Student: The target is a glycerol-3-phosphate dehydrogenase NAD-dependent N-terminal domain-containing protein from Protostomia.

Target sequence: MSSSTAPKKITIVGSGNWGSTIAIHIGEKVRELKNQYDEKIMMWCKEETLEDGSKLTEVINKQHENTKYLPNEKIPDNVIALPDLSESVKDADILIFVIPHQFVKKTCDELKNKIKPTAFALTLIKVRNRK

Starting minibinder: SSAERLERMMILAQPIFDAAGDDEELFDVAVDYLLRIALAAIEYPVSPSEIRRKVRKAARRVRELRRRKAQ

Folding the sequences together gives this model.
């Protein structure tokens, strides 16, 4: 029996410093809200090969740390880094974009027809970095 | 339409987090607001304008909490 009240699935699109920071907090929060949100948080992480030859997505998933962009911060084990953008978003009810502003349109174009028709998207992007 | 849904993906929620600044407690509150706004937007037929208004209201509330904490 399916229900329209099934826990909502969240995907974070982006995994730099800001994306990983958001993923930590969302990963912790959804564990408190299991009736509303699926515990498993997908985080799209553009694949990078680190200097020692390891893949960043594998480091994040095994060590629970983004050693490149947010070192020394524990990432909850319910946050799953995926290198494939389409796979990351296919089941998402909520998309949270944390990529640089100039890449949002291109990324949305790549996602056209690959996300649920009912999915909702927000961006957490600084339009201009000011200090 | 799929184009209309892509336009909704452009809703900027960063102001809620700008309001929280470096404060860890307020950052947690900002995450709460973000998730509540997202869930409401899925469950109810709301316009992008209404979603943006909810974002502005949340940012104002976080700024108010920050001000009280600084007293």
């Amino acid at each position: 029996m399916s229900s329209s009240t099934a826990p909502k699935k969240i995907t974070i699109v982006g995994s730099g410093n800001w994306g990983s920071t958001i993923a930590i907090h969302i990963g912790e929060k959804v564990r408190e809200l299991k009736n509303q949100y699926d515990e498993k948080i997908m985080m799209w992480c553009k694949e990078e090969t680190l200097e020692d030859g390891s893949k960043l997505t594998e480091v994040i998933n095994k060590q629970h740390e983004n050693t490149k962009y947010l070192p020394n911060e524990k990432i909850p084990d319910n946050v799953i880094a995926l290198p494939d953008l389409s796979e990351s978003v296919k089941d998402a009810d909520i998309l949270i974009f944390v990529i640089p502003h100039q890449f949002v349109k291109k990324t949305c174009d790549e996602l056209k027809n690959k996300i649920k028709p009912t999915a909702f998207a927000l961006t957490l992007i600084k339009v201009r970095n000011r200090k | 339409s799929s184009a209309e849904r892509l336009e909704r993906m452009m809703i900027l929620a960063q102001p809620i987090f700008d309001a929280a600044g470096d404060d860890e407690e307020l950052f947690d509150v900002a995450v709460d607001y973000l998730l509540r706004i997202a869930l409401a937007a899925i469950e109810y037929p709301v316009s992008p304008s209404e979603i943006r208004r909810k974002v502005r209201k949340a940012a104002r509330r976080v700024r108010e909490l920050r001000r009280r904490k600084a007293q």

Tutor: Every structure and binding effect here comes from computational prediction, and none is measured.

Student: Does D28→L with A38→V make the binder bind better?

Tutor: No, predicted binding is far worse. In the starting binder's third helix, D28 forms a salt bridge with target K29, and A38 nestles against target I94 and F120. Leucine removes the charge and valine may crowd a tight spot, but the candidate has no reliable placement to confirm either idea. The start remains the incumbent.

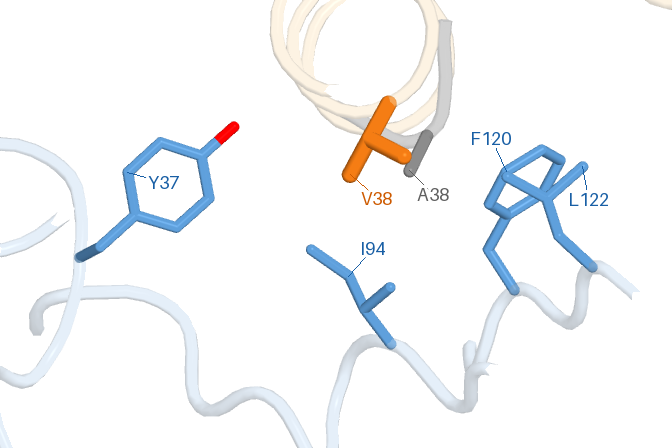
A38→V near target Y37, I94, F120 and L122, with the old side chain gray, the new one orange and target residues blue. Throughout, dashed lines are the polar contacts of just the one model drawn; a bond that most other predictions lack is treated as absent in the text.

Student: Is the M9→W, A41→V candidate stronger or weaker than the incumbent?

Tutor: Much weaker, as modelled. Binder position 9, in helix 1, only grazes target A121 either way, and position 41 keeps touching target F120. The salt bridge to target K29 disappears, but the local contacts hardly explain such a drop.

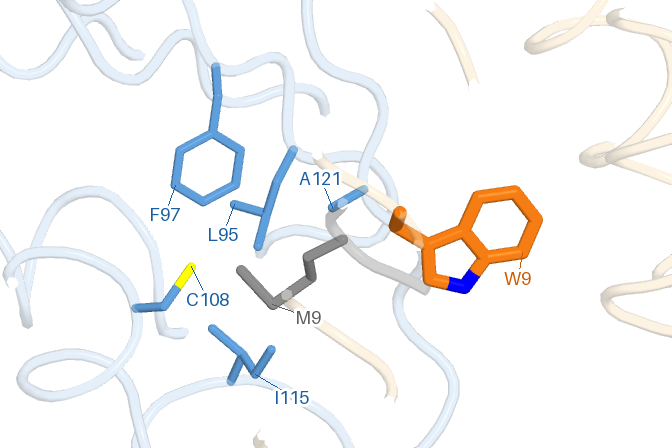
M9→W near target F97, I115 and A121.

Student: Any binding penalty from E24→S with L34→Y?

Tutor: Yes, a large predicted penalty. In helix 3, the incumbent's E24 hydrogen-bonds to target H25 and its L34 rests on target L122. Tyrosine may be too large and polar for that greasy surface, though the new complex is too uncertain to tell.

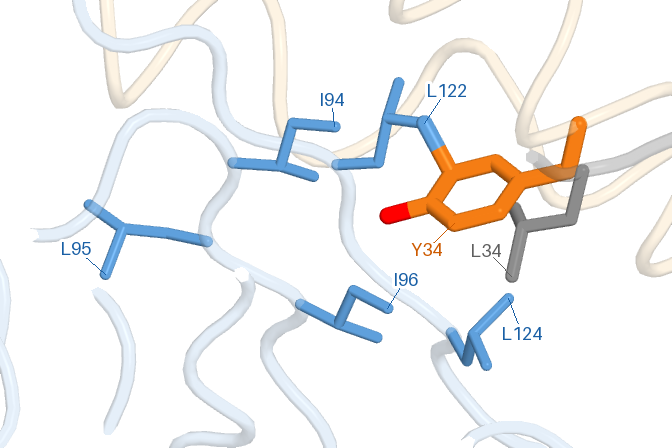
L34→Y near target I96, L122 and L124.

Student: Is A38→L with I42→L harmful or helpful?

Tutor: Very harmful, the prediction suggests. Binder L38 reaches target L122 as well as I94 and F120, while position 42 keeps target I94 but trades D93 and F120 for K8. The added bulk may keep helix 3 from seating well.

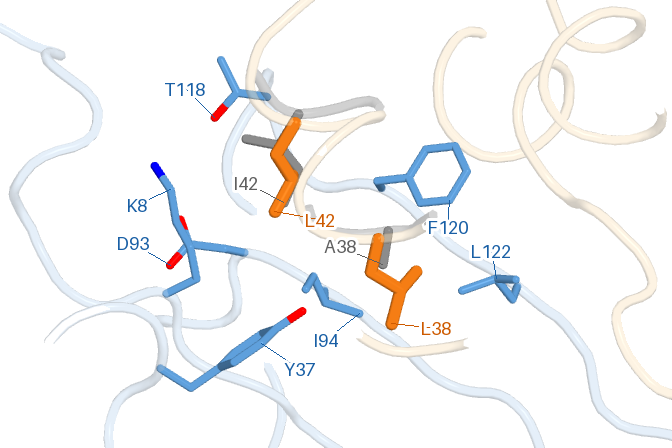
I42→L and A38→L near target K8, I94, F120 and L122.

Student: Does I11→V with E24→P improve binding?

Tutor: Yes, predicted binding goes up, and this becomes the incumbent. Binder loop residue 11 stops leaning on target F120 and L122 but keeps its backbone hydrogen bond to T123. Proline gives up the bond to target H25, while binder L39 gains target Y37. These mostly lost contacts don't readily explain the improvement.

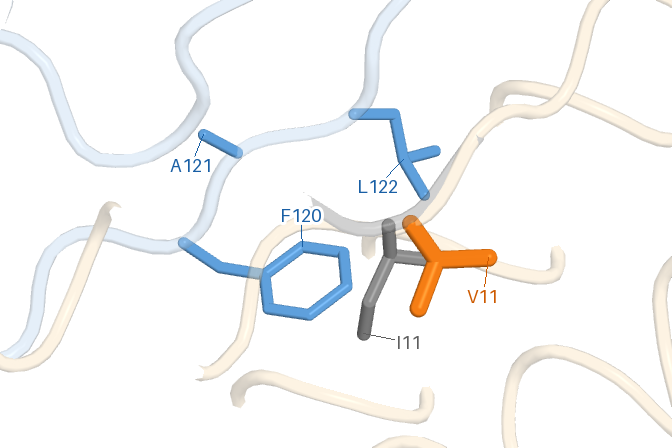
I11→V near target F120, A121 and L122.

Student: Is the F27→I, I51→T candidate stronger or weaker?

Tutor: Stronger in the prediction, so both replacements carry forward. Binder position 27 in helix 3 lets go of target W18 and keeps H25. In helix 4, threonine only brushes target F120, where isoleucine sits against it. Smaller side chains may let the helices settle better, but neither replacement can be credited alone.

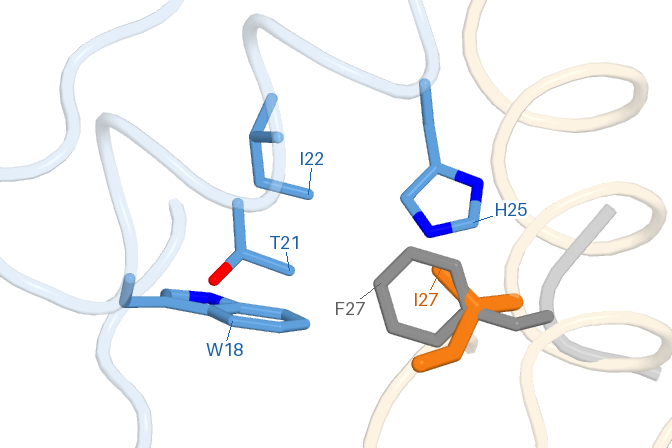
F27→I near target W18, T21, I22 and H25.

Student: Any penalty from D28→S with E43→D?

Tutor: None predicted, and no bonus either, so the incumbent stays. Serine swaps the salt bridge to target K29 for a hydrogen bond, which may be an adequate substitute. Binder position 43 has no lasting target contact in either form.

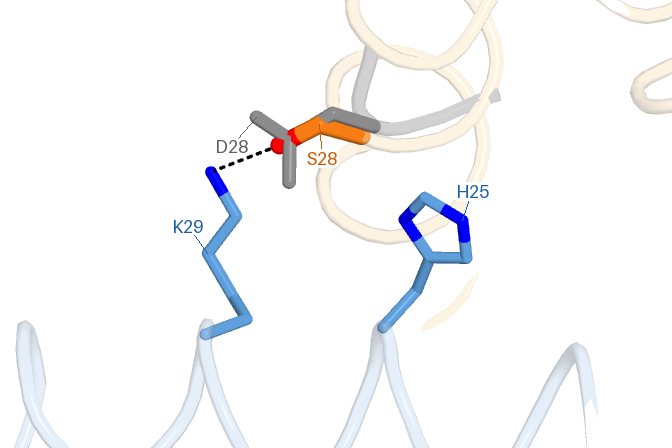
D28→S near target H25 and K29.

Student: Is A3→E with D28→E harmful or helpful?

Tutor: Harmful to predicted binding. Binder position 3 in helix 1 leaves target K112 for a salt bridge with K105, but lies near target D109. Binder E28 still pairs with target K29 while approaching target E32. Repulsion between like charges may outweigh the new bridge.

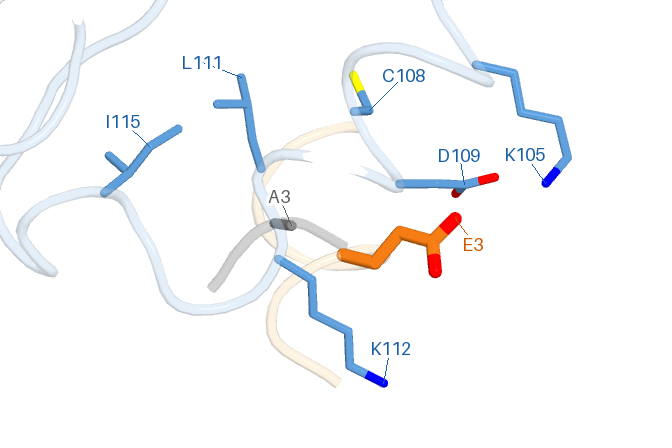
A3→E near target K105, D109 and K112.

Student: Does I27→K with D28→E make it bind better?

Tutor: No, predicted binding stays about the same, and neither is kept. Lysine lies against target H25 as isoleucine does, plausibly through its hydrocarbon stem. Binder E28 only skims target H25 and K29, suggesting that the salt bridge is dispensable here.

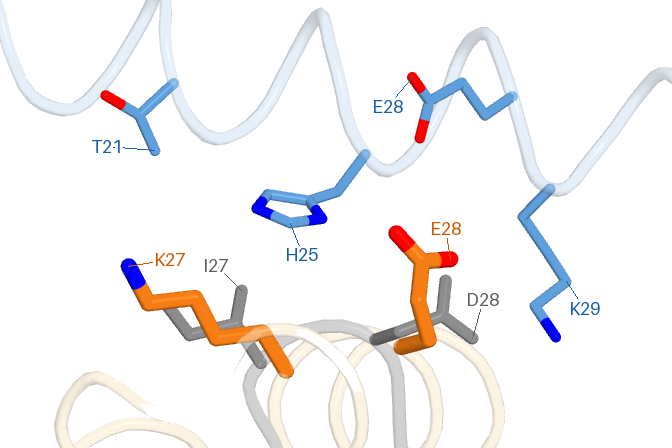
D28→E and I27→K near target T21, H25, E28 and K29.

Student: Is the P24→S, I27→Y candidate stronger or weaker than the incumbent?

Tutor: Neither, it is modelled about on par, so the incumbent stands. Serine, like proline, scarcely meets target H25. Tyrosine adds target W18 and T21 to its H25 contact, so covering more surface here brings no evident reward.

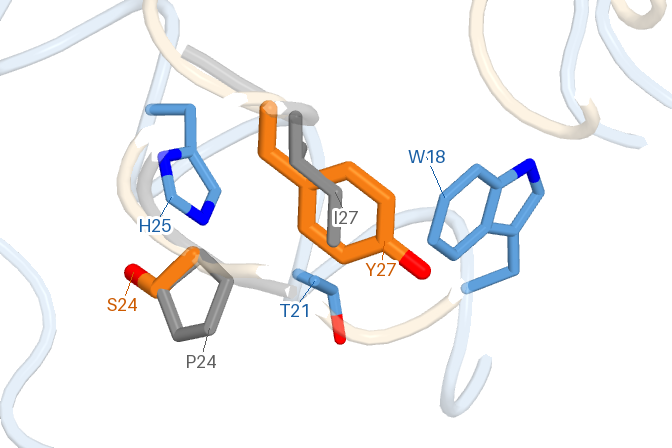
I27→Y and P24→S near target W18, T21 and H25.

Student: Any binding penalty from Q14→M with D28→E?

Tutor: Yes, a predicted penalty. Binder Q14 in helix 2 hydrogen-bonds to target W18 and the backbone of I125. Methionine preserves much of the packing but, lacking the amide, loses both bonds. Binder E28 again nears target E32, so the cost may be shared.

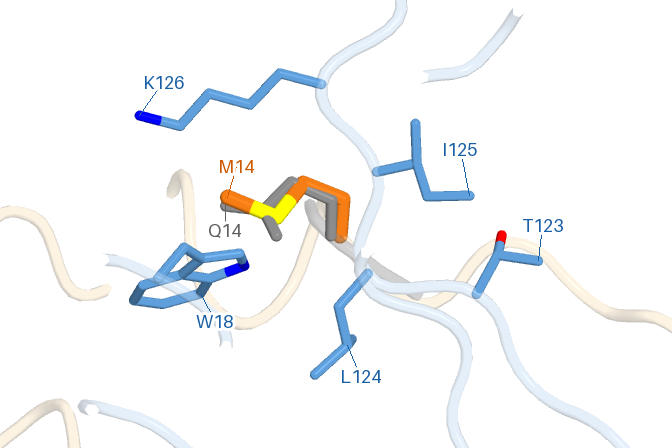
Q14→M near target W18, L124, I125 and K126.

Student: Is R5→L with F17→D harmful or helpful?

Tutor: Very harmful, by the prediction. Binder F17 in helix 2 covers target W18, I22 and L124. Aspartate keeps only W18, hydrogen-bonding to it, and a charge probably suits this hydrophobic patch poorly. In helix 1, leucine also loses arginine's bond to the backbone of target P117.

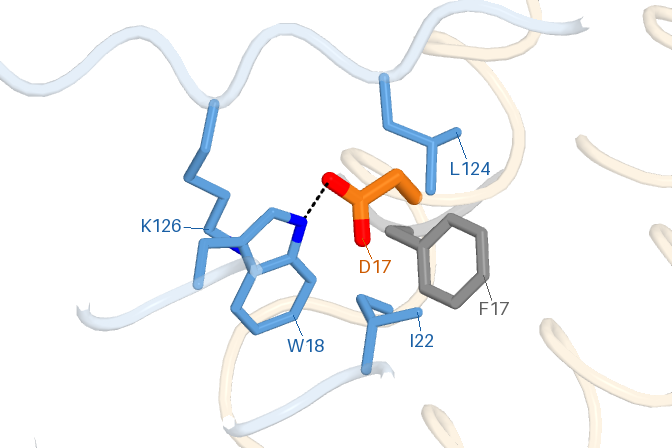
F17→D near target W18, I22 and L124.

Student: Does R5→K with L39→M improve binding?

Tutor: No, computed binding is about level, and neither carries forward. Lysine loses the bond to target P117, while methionine in helix 3 adds target Y37 to K8 and Q36. Either both changes matter little or they cancel.

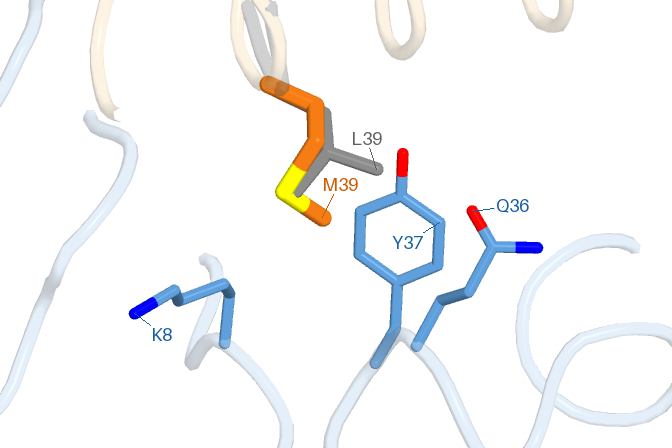
L39→M near target K8, Q36 and Y37.

Student: Is the Q14→R, D28→E candidate stronger or weaker?

Tutor: Weaker, as predicted. Arginine retains only target L124, losing glutamine's hydrogen bonds and its packing with W18, I125 and K126. Binder E28 sits near target E32 again. Together with the methionine result, this suggests that glutamine's length and amide both fit this site.

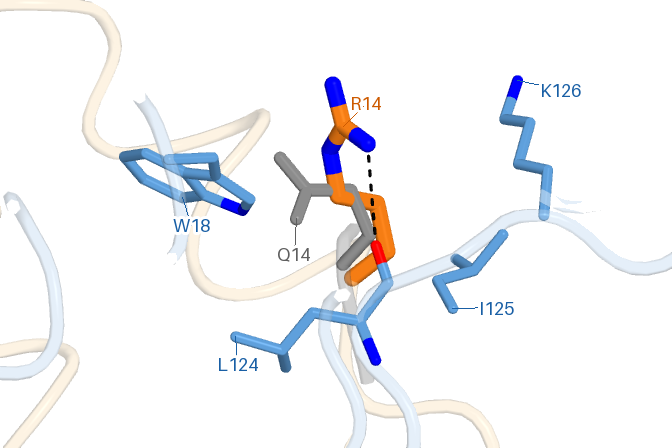
Q14→R near target W18, L124, I125 and K126.

Student: Any penalty from L6→I with A38→I?

Tutor: Yes, predicted binding falls. Binder position 6 in helix 1 keeps target I115 and A121 but loses F97 and F120, perhaps because isoleucine branches nearer the backbone. Binder I38 adds target L122. Valine, leucine and isoleucine at 38 all accompany losses, hinting at limited room, though none is tested alone.

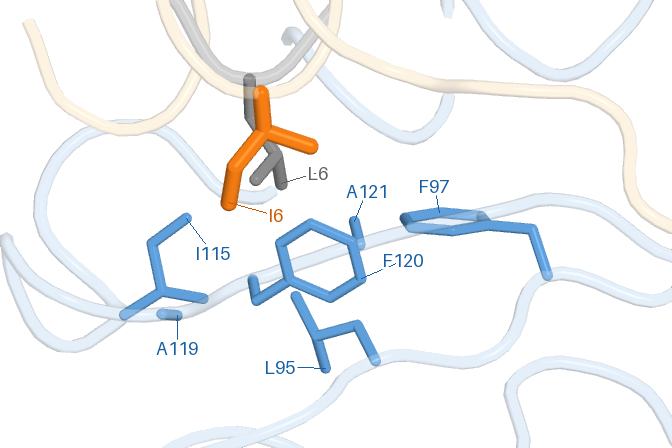
L6→I near target F97, I115, F120 and A121.

Student: Is F17→A with D28→E harmful or helpful?

Tutor: Harmful, in the model. Alanine still touches target W18 and L124 but cannot reach I22, probably leaving the patch underfilled. Binder E28 also loses the bridge to target K29 and lies near target E32.

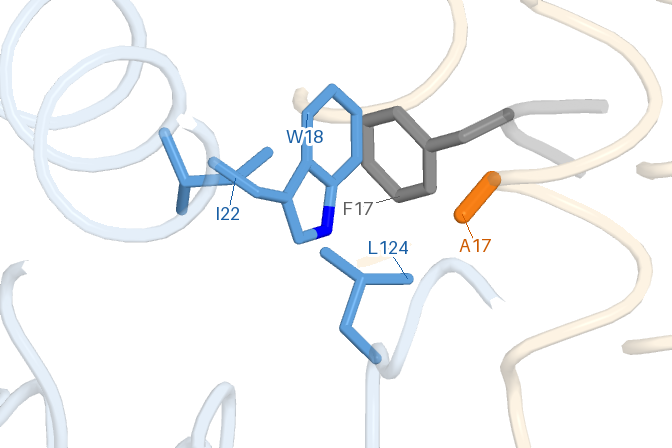
F17→A near target W18, I22 and L124.

Student: Does M9→N with L12→D make it bind better?

Tutor: Yes, predicted binding rises, giving a new incumbent. In the binder's loop, leucine merely rests on target T123 and I125, whereas aspartate hydrogen-bonds to T123 and the I125 backbone. Those bonds plausibly help. Binder position 9 has no stable target contact before or after, though it could contribute indirectly.

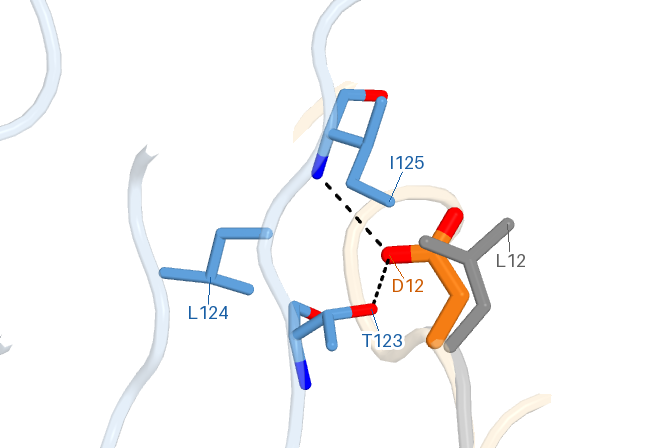
L12→D near target T123, L124 and I125.

Student: Is the S2→Y, V31→Q candidate stronger or weaker?

Tutor: Far weaker in the prediction, and the binder shifts position. Tyrosine in helix 1 extends from target I115 to K112 and N113. In helix 3, valine fits against target H25, I26 and K29, but glutamine meets W18 instead. A longer, polar side chain may unseat that helix.

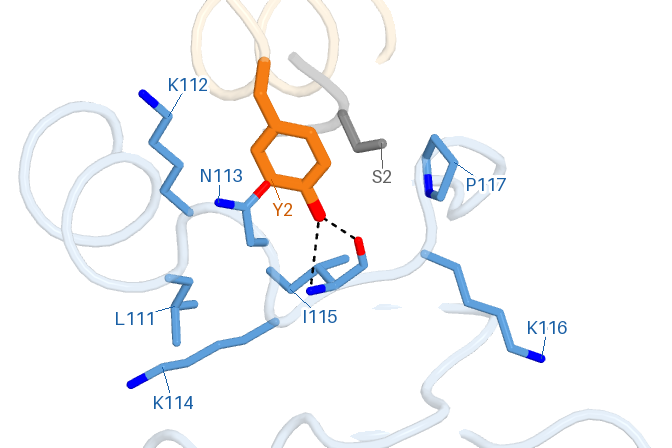
S2→Y near target K112, N113 and I115.

Student: Any binding penalty from D18→Q with T51→M?

Tutor: Yes, a penalty is predicted. Binder position 18 in helix 2 loses a glancing contact with target R130, while methionine settles on target F120. Binder D12 and Q14 lose hydrogen bonds to target I125 and W18, respectively, so bulk at 51 may disturb the fit elsewhere.

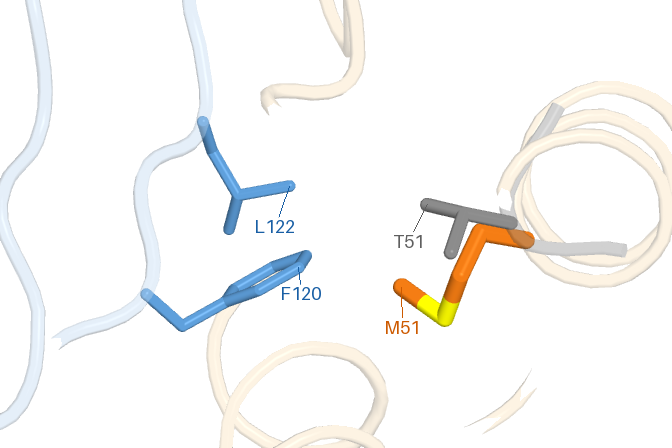
T51→M near target F120 and L122.

Student: Which design comes out best overall?

Tutor: The incumbent carrying M9→N, I11→V, L12→D, E24→P, F27→I and I51→T. It is predicted to bind far better than the start, with a confidently modelled interface.

Its sequence: SSAERLERNMVDAQPIFDAAGDDPELIDVAVDYLLRIALAAIEYPVSPSETRRKVRKAARRVRELRRRKAQ

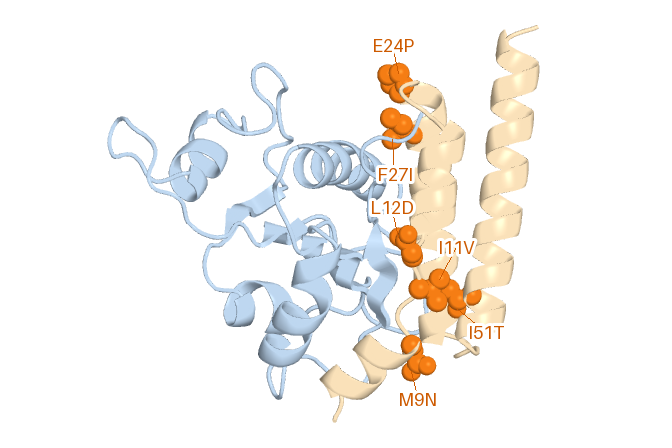
The final complex, with the target pale blue, the binder pale orange and side chains that differ from the start as orange spheres.

Student: What does this target want from a binder?

Tutor: The predictions favor closely fitted hydrophobic packing around a hydrogen-bonded loop, though paired replacements make each position's role an inference. Binder V11 and A13 bond backbone to backbone with target T123, while binder D12 and Q14 supply polar partners for target T123, I125 and W18.

For packing, they favor leucine at binder position 6 against target F97, an aromatic ring at 17 over target W18, I22 and L124, compact valine at 31 beside target I26, and leucine at 34 on target L122. Around target F120, they favor alanine at binder 38 and 41, isoleucine at 42 and a modest threonine at 51. Binder positions 24, 27 and 28 appear more tolerant.

They discourage extra bulk around target F120, charged or polar groups at binder 17, 31 and 34, losing the ring at 17 or the amide at 14, and new acidic side chains near target E32 or D109.